# Binding a loop-rich surface of cytochrome c

A surface made largely of loops poses a particular chemical problem. Its exposed backbone groups give up water when covered, so a binder must supply hydrogen-bond partners while also fitting the small, polar and charged side chains between them. The target here is such a site on cytochrome c from *Sinimarinibacterium* sp. CAU 1509. All structures and binding effects described come from computation, not experiment.

Target sequence: MRALTMLIRFSRLALLSAGLCAVSIGTAAAEQKQFPVDPTWQAECGSCHVAYPPQLLPAASWDRIFATLGDHFGSDATLDPAVAADLLRYAQTHAGRAANPAPLRITETRWFRHEHDEVPMATWQRKAIGSPANCAACHRQADTGDFSERGIRIPR

Starting binder sequence: MAEDVEKMSDEEVKRIVAEILSDPEVTDRLIEIAEKSEEFKKLAQKLKKMKSAYKNEPEIVLTQAVKNRKLIADILRVAEKEAA

Folding the sequences together gives this model.
Amino acid sequence: MRALTMLIRFSRLALLSAGLCAVSIGTAAAEQKQFPVDPTWQAECGSCHVAYPPQLLPAASWDRIFATLGDHFGSDATLDPAVAADLLRYAQTHAGRAANPAPLRITETRWFRHEHDEVPMATWQRKAIGSPANCAACHRQADTGDFSERGIRIPR
Amino acid sequence: MAEDVEKMSDEEVKRIVAEILSDPEVTDRLIEIAEKSEEFKKLAQKLKKMKSAYKNEPEIVLTQAVKNRKLIADILRVAEKEAA
Repeated sequence: MRALTMLIRFSRLALLSAGLCAVSIGTAAAEQKQFPVDPTWQAECGSCHVAYPPQLLPAASWDRIFATLGDHFGSDATLDPAVAADLLRYAQTHAGRAANPAPLRITETRWFRHEHDEVPMATWQRKAIGSPANCAACHRQADTGDFSERGIRIPR
Repeated sequence: MAEDVEKMSDEEVKRIVAEILSDPEVTDRLIEIAEKSEEFKKLAQKLKKMKSAYKNEPEIVLTQAVKNRKLIADILRVAEKEAA
């Protein structure tokens, strides 16, 4: 019933523009939280945690991360310089919206806090999760770039 | 057995990885063996990173290991070389 109502409304508008593409607007949700998977990015940045999509941080954040790989949140994540330069270029090309200040942690971004503000602290503390940074514990298809709600399963 | 990792349950993979990474003597030995092998040199660097990350964020590392079973299989192949 709702889909038929939308089609009727767009049909009236199409009398002026002949636009039929509007029919697919209601099914475009697949792009909201699906990110491309680059094999090199995944291989180099995905040993210890999911290879976070570059879109989740501003370009300035990636600049700082790559400048300090020797102390990557307490770990040595140093890469061959030529590899690091290529990956930084990739991250800069696909980075998210600028922010001021530009956070180094995805969990400290405004959008992350907003999107996860309904998750109680007790859920984050579950043994299978442990931290808000453990995206793959709940986003079960994160390794394929899928961060959509349909891919969520929160472990007990 | 390295070739069985793809068939293991998620819980079994996590248990094996936790046993390795929670023991610095085991992990350092595997790194040493991997460094001597041209085939596993890059694995040695990944193991060093995983060792450090496991200390700080063990559940993140275990969650990712389940999603990266080829890496875990490679670690077990290094362990098998020690046994030979």

The 84-residue helical minibinder meets the target mainly through its fourth and fifth helices. Each variant is compared with the parent, the best design up to that point. Substituted residues belong to the binder, and their contact partners to the target.

## K49R + I60L

Lys49, in helix 4, rests on Ala77 and hydrogen-bonds to the Thr78 backbone. Ile60, in helix 5, lies against His49, Ala133 and Asn134. The binder with K49R + I60L is predicted to match the parent, which is retained. Arg49 trades the backbone bond for a salt bridge with Glu44, while Leu60 loses Ala133. The effects may be small or may cancel.

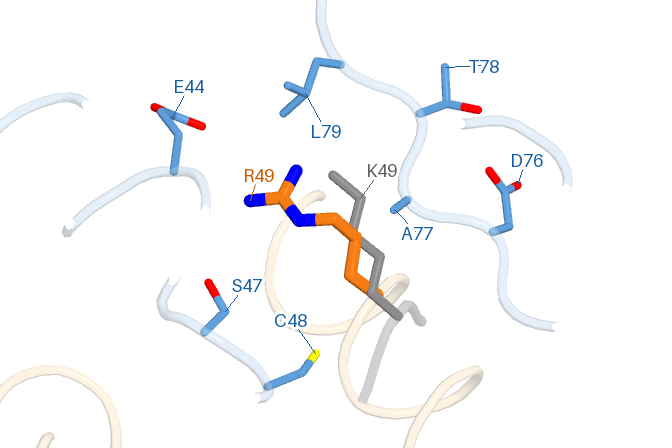
K49R near target Glu44, Ala77 and Thr78, with the old side chain gray, the new one orange and target residues blue. Here and below, any dashes link polar atoms that lie close in one sampled model; the discussion ignores those that don't recur across predictions.

## K46I + E59I

Lys46, in helix 4, only grazes Ala43 and Ser47. Glu59, in helix 5, forms a salt bridge with Lys127 and a backbone hydrogen bond to Asn134. K46I + E59I likely favors complex formation, and the variant becomes the parent. Ile46 remains peripheral, while Ile59 settles against Ile129 and Gly130. Nonpolar contact may be worth more here than an exposed ion pair, though either substitution could be responsible.

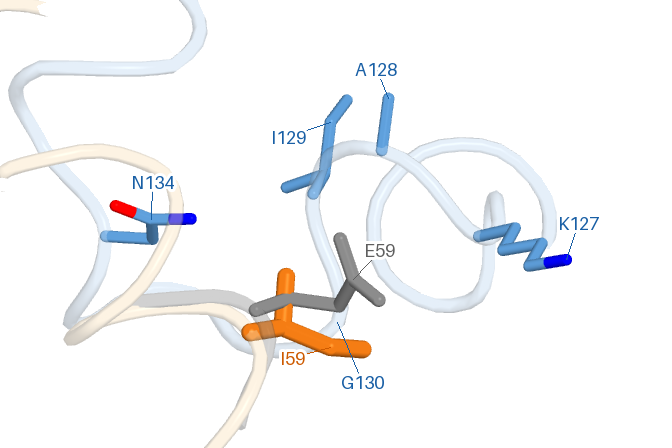
E59I beside target Lys127, Ile129, Gly130 and Asn134.

## K49I + I59Y

Lys49 still engages Ala77 and Thr78, and Ile59 touches Ile129 and Gly130. The K49I + I59Y variant is predicted to bind more weakly than the parent. Ile49 contacts Cys48 and Ala77 but cannot hydrogen-bond through its side chain, and the binder's Ser52 and Asn56 lose bonds to Asp76 and Ser75. These losses may outweigh the broader contact of Tyr59, which extends to Lys127 and Asn134.

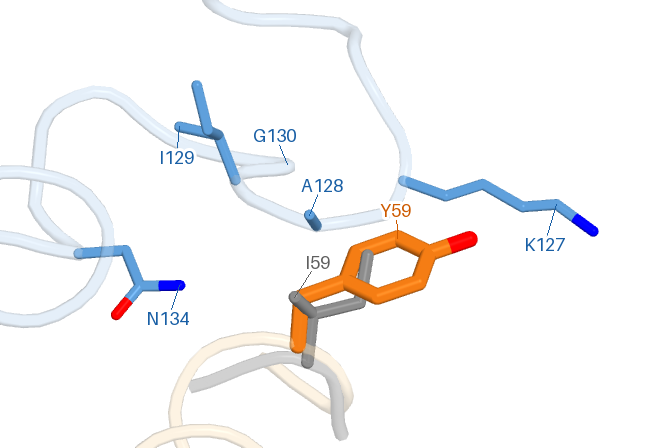
I59Y beside target Lys127, Ile129, Gly130 and Asn134.

## K49R + K67L

Lys49 retains its contacts, while Lys67, in helix 5, hydrogen-bonds to the Arg140 backbone. In this model, K49R + K67L appears to improve binding, and both substitutions are carried forward. Arg49 pairs with Glu44 and lies across Ala77 and Leu79. Leu67 meets Ala136 and Arg140, which also gains a salt bridge from the binder's Asp10. Removing a positive charge near Arg140 plausibly helps, particularly as K49R brought no gain alongside I60L.

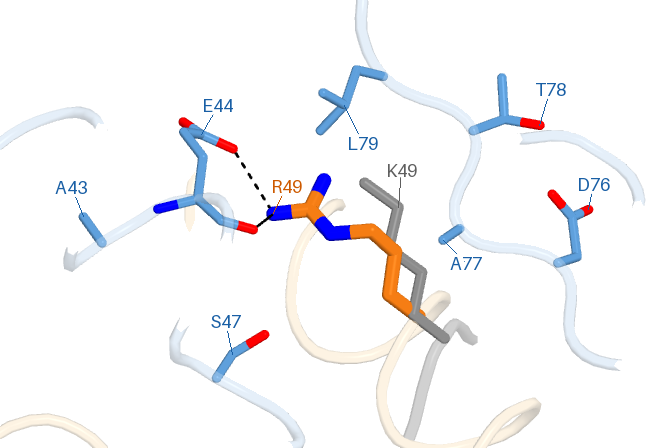
K49R near target Glu44, Ala77 and Leu79.

## I60T + Q64H

Ile60 covers His49, Ala133 and Asn134. Gln64, one turn along helix 5, sits against Cys48 and His49 and hydrogen-bonds to the backbone of Gly46, His49 and Val50. The binder with I60T + Q64H is predicted to underperform the parent by a wide margin. Thr60 loses Ala133, and His64 loses the Val50 bond. A rigid ring probably cannot reproduce the bonding geometry of glutamine's amide, although the smaller, more polar threonine may contribute.

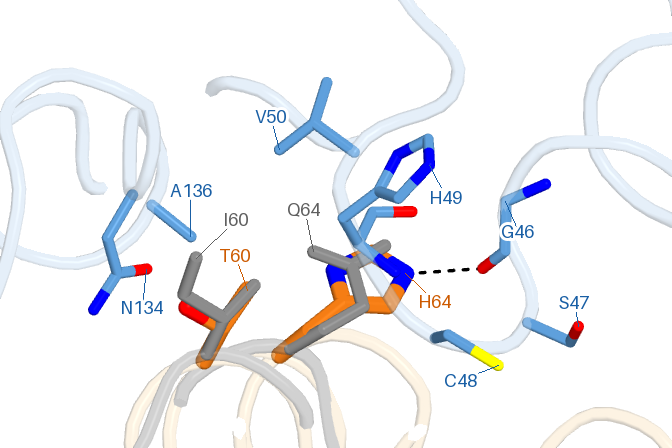
Q64H and I60T near target Gly46, His49, Val50 and Asn134.

## I46M + V66G

Ile46 brushes Ala43 and Ser47, and Val66, in helix 5, has only marginal contact with Arg140. I46M + V66G likely disfavors complex formation. Met46 rests on Ser47, but Gly66 makes no steady contact, and the binder's Leu67 and Asn68 disengage from Arg140 and Gly46. Glycine's flexibility may loosen this end of the helix.

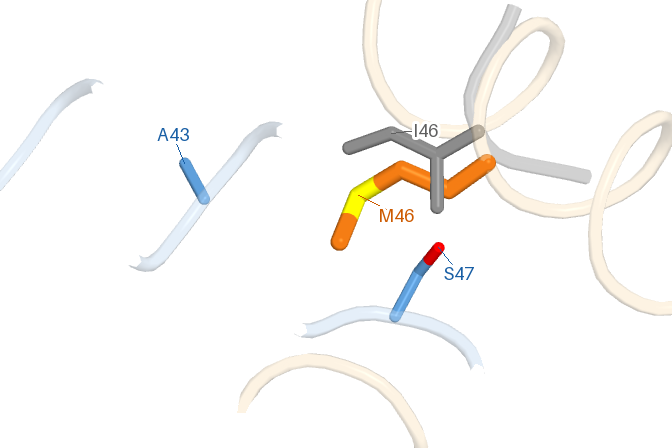
I46M beside target Ala43 and Ser47.

## I59F + Q64K

In this parent, Ile59 only skims Lys127 to Ile129 and Asn134, while Gln64 holds the loop from Gly46 to Val50. The I59F + Q64K variant is expected to bind far more weakly than the parent. Phe59 contacts Lys127 and Gly130, and Lys64 gains a salt bridge with Asp143 but keeps only the Gly46 backbone bond. Lysine donates hydrogen bonds without accepting them, so it may be a poor replacement for the amide.

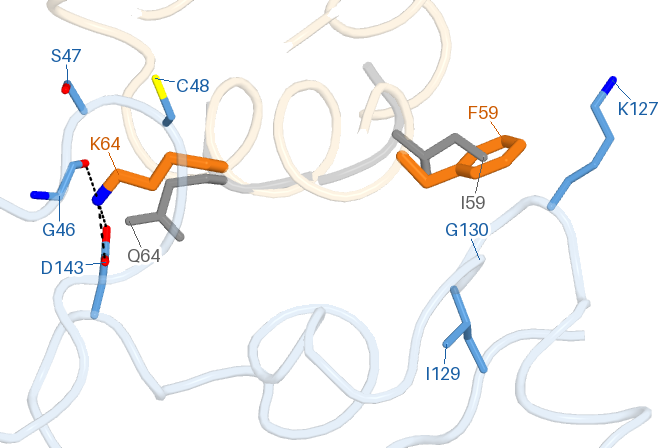
Q64K and I59F near target Gly46, Cys48, Lys127, Gly130 and Asp143.

## V61A + L67F

Val61, in helix 5, sits on Cys48, and Leu67 on Ala136 and Arg140. As modelled, V61A + L67F leaves the binder worse at binding the target. Phe67 keeps leucine's partners and adds Asp143, whereas Ala61 scarcely reaches Cys48. The lost nonpolar cover on Cys48 is the more evident liability, though the substitutions are not separated.

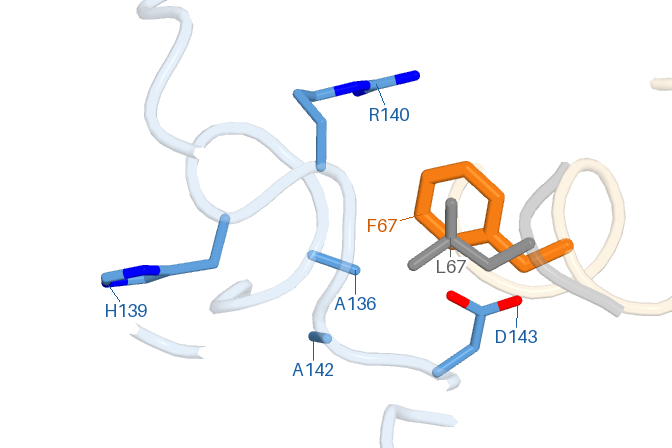
L67F beside target Ala136, Arg140 and Asp143.

## A53M + V61A

Ala53, in helix 4, and Val61 both contact Cys48. The binder with A53M + V61A is predicted to fall far short of the parent. Met53 touches Cys48 as Ala61 withdraws, but the binder's Arg49 loses its salt bridge and Ser52 its bond to the Asp76 backbone. Bulk at position 53 may displace helix 4, compounding the loss of valine.

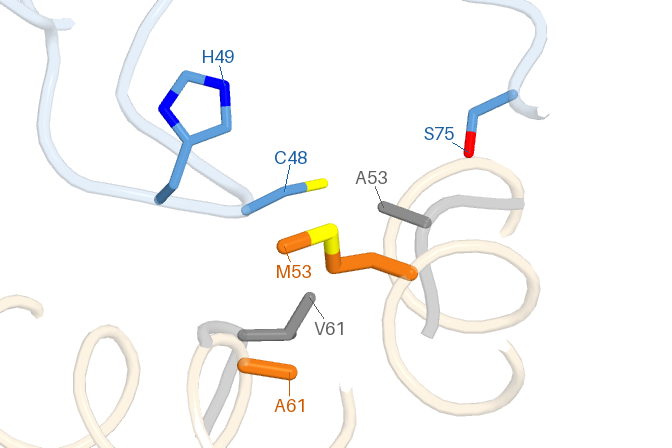
A53M and V61A around target Cys48, His49 and Ser75.

## A53R + N56D

Ala53 touches Cys48, while Asn56, also in helix 4, hydrogen-bonds to Ser75 and the Gly74 backbone. A53R + N56D likely works against complex formation. Arg53 finds hydrogen bonds to Ser75 and the backbone of His72 and Phe73, yet Asp56 loses asparagine's bonds. Aspartate lacks the amide donor, and arginine may crowd the helix, since the binder's contacts with Asp76 and Leu79 also diminish.

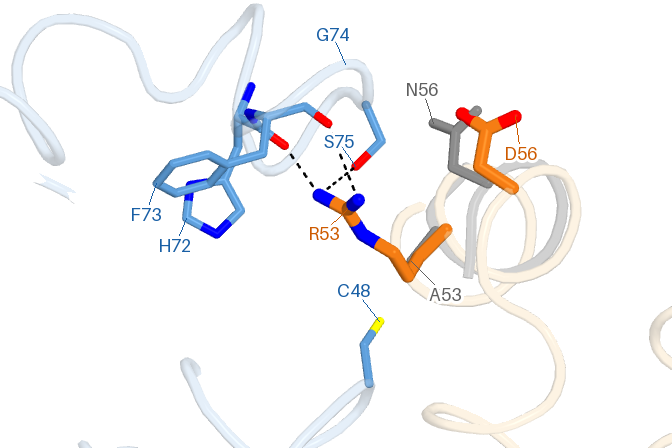
A53R and N56D near target Cys48, His72, Phe73, Gly74 and Ser75.

## L21N + I59E

Leu21, in helix 2, has no steady target contact, and Ile59 lies loosely near Lys127 to Ile129. The L21N + I59E variant is expected to show much weaker binding than the parent. Glu59 touches Lys127 and Ala128 without recovering its original salt bridge, and the binder's Met50 and Val61 leave Cys48. An unpaired charge may be costly, or Asn21, still away from the target, may disturb the binder's own packing.

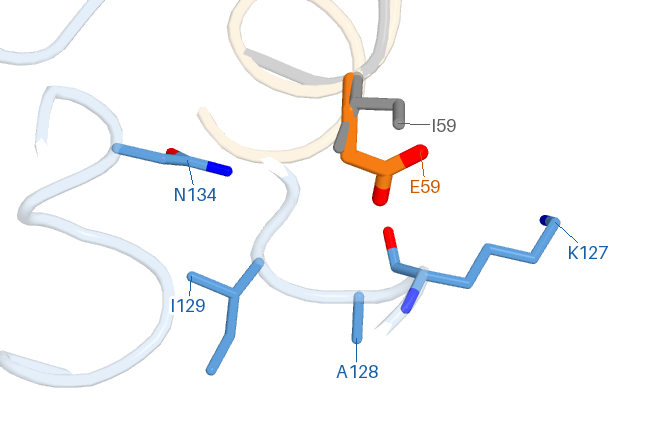
I59E beside target Lys127, Ala128 and Ile129.

## S52L + A53N

Ser52, in helix 4, lies against Asp76 and hydrogen-bonds to its backbone, while Ala53 meets Cys48. In this model, S52L + A53N appears to leave the binder far worse at binding. The variant cannot be placed reliably on the target, so its contacts are unknown. Enlarging adjacent small residues and removing the serine hydroxyl could prevent close approach.

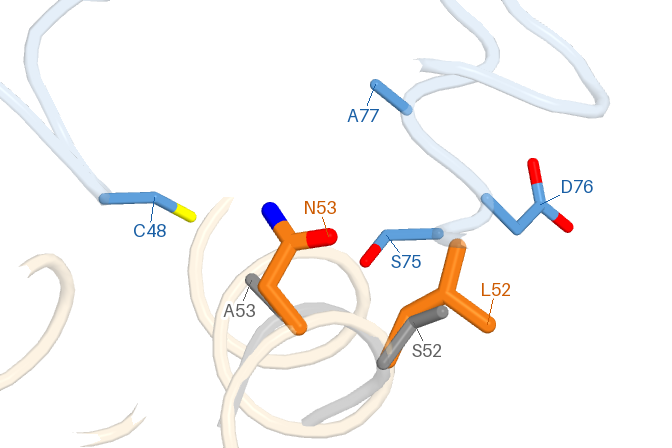
A53N and S52L laid onto the parent's pose, near target Cys48, Ser75 and Asp76.

## R49F + Q64G

Arg49 spans Glu44, Ala77 and Leu79, and Gln64 bonds to the loop around His49. The binder with R49F + Q64G is predicted to underperform the parent severely. Phe49 touches Asp76 and Ala77 but cannot form a salt bridge, and Gly64 has no lasting contact. Both helices lose polar attachments, for which aromatic packing seemingly cannot compensate.

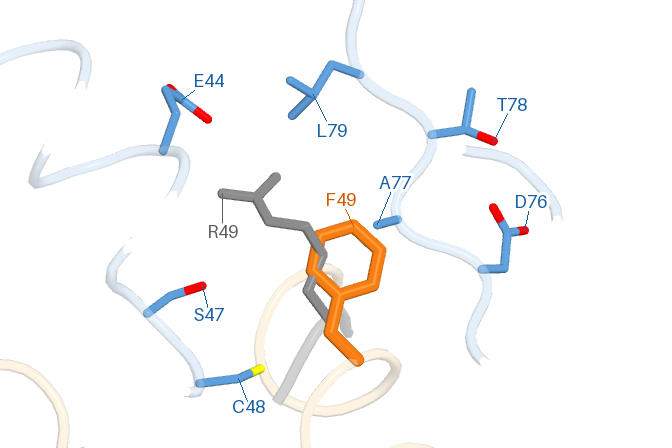
R49F near target Glu44, Asp76, Ala77 and Leu79.

## I46K + L71Y

Ile46 lightly touches Ala43 and Ser47, and Leu71, in helix 6, rests on Ser47. I46K + L71Y likely disfavors complex formation. Lys46 contacts Ser47 and bonds to the Ala43 backbone, but Tyr71 merely grazes Ala43, and the binder's Lys42 loses its salt bridge with Glu44. Restoring a charge between the binder's Lys42 and Arg49 may unsettle them, although the tyrosine could equally be responsible.

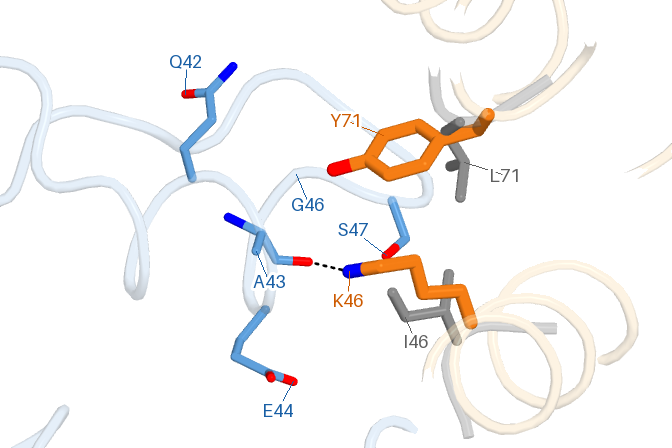
I46K and L71Y near target Ala43, Glu44 and Ser47.

## A53G + L67Y

Ala53 contacts Cys48, and Leu67 lies on Ala136 and Arg140. The A53G + L67Y variant is expected to bind more strongly than the parent, and replaces it. Tyr67 extends to Asp143 and hydrogen-bonds to the Ala136 backbone, a bond phenylalanine did not make. Gly53 only brushes Cys48 and Ser75, while the binder's Val61 gains a backbone-to-backbone bond with Cys48. Closer approach and the new hydroxyl may both help, despite the loss of the binder's Asp10 salt bridge and Leu71 contact.

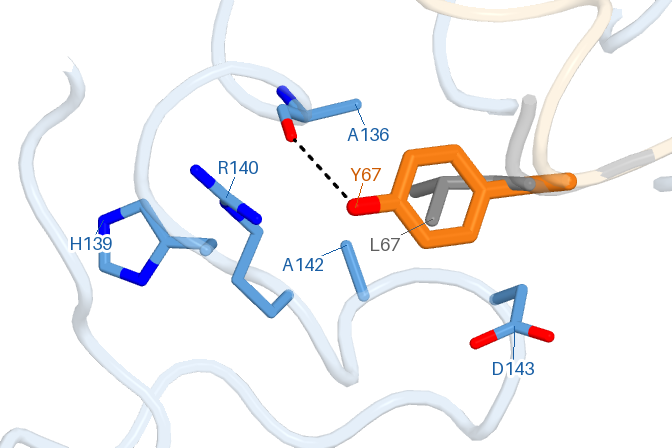
L67Y beside target Ala136, Arg140 and Asp143.

## K42L + Q64A

Lys42, in helix 4, forms a salt bridge with Glu44, and Gln64 retains its backbone bonds. As modelled, K42L + Q64A leaves the binder much worse at binding, and the parent stands. No reliable bound arrangement emerges. Neither new side chain can hydrogen-bond, and the steep predicted decline shared by every Gln64 replacement points to that residue, although it is never changed alone.

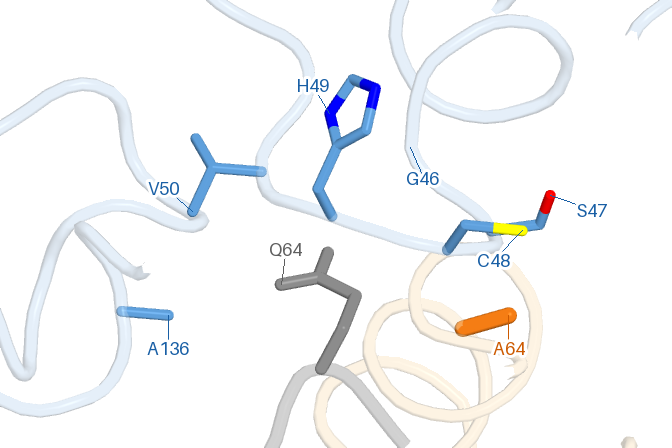
Q64A laid onto the parent's pose, near target Gly46, Cys48, His49 and Val50.

## What the target asks of a binder

The best design carries K46I + K49R + A53G + E59I + K67Y. It is predicted to bind far better than the starting design, with a confidently modelled interface.

Final binder sequence: MAEDVEKMSDEEVKRIVAEILSDPEVTDRLIEIAEKSEEFKKLAQILKRMKSGYKNEPIIVLTQAVYNRKLIADILRVAEKEAA

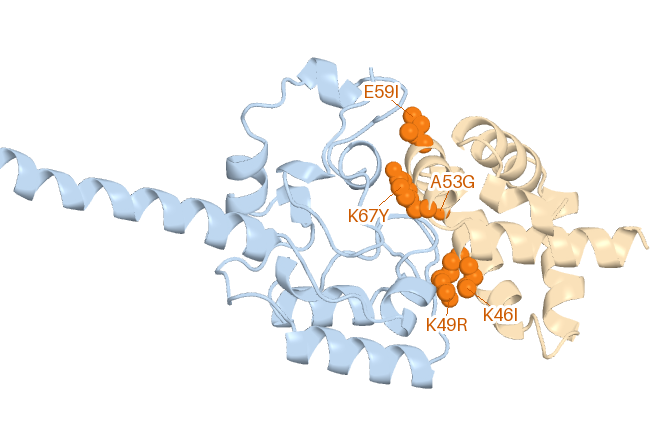
The final complex, with the target pale blue, the binder pale orange and side chains that differ from the start as orange spheres.

The predictions favor a binder that satisfies the target's loop backbone. On helix 5, Gln64 supplies an amide to target Gly46, His49 and Val50, assisted at Gly46 by the binder's Asn68. Branched nonpolar side chains, Ile60 and Val61, cover target His49 and Cys48, and Thr63 bonds to target Asn134. Position 67 seems best served by an uncharged residue against target Ala136 and Arg140, with tyrosine adding a backbone bond.

On helix 4, the predictions favor positive charges at 42 and 49 facing target Glu44, compact polar residues at 52 and 56 for the loop from target Gly74 to Asp76, and minimal bulk at 53. Isoleucine is preferred at the peripheral positions 46 and 59.

Because substitutions come in pairs, these assignments remain inferences. The predictions argue against replacing Gln64, enlarging residues 52 and 53, shrinking Val61, placing glycine at 66, or accepting a new contact at the cost of established backbone hydrogen bonds.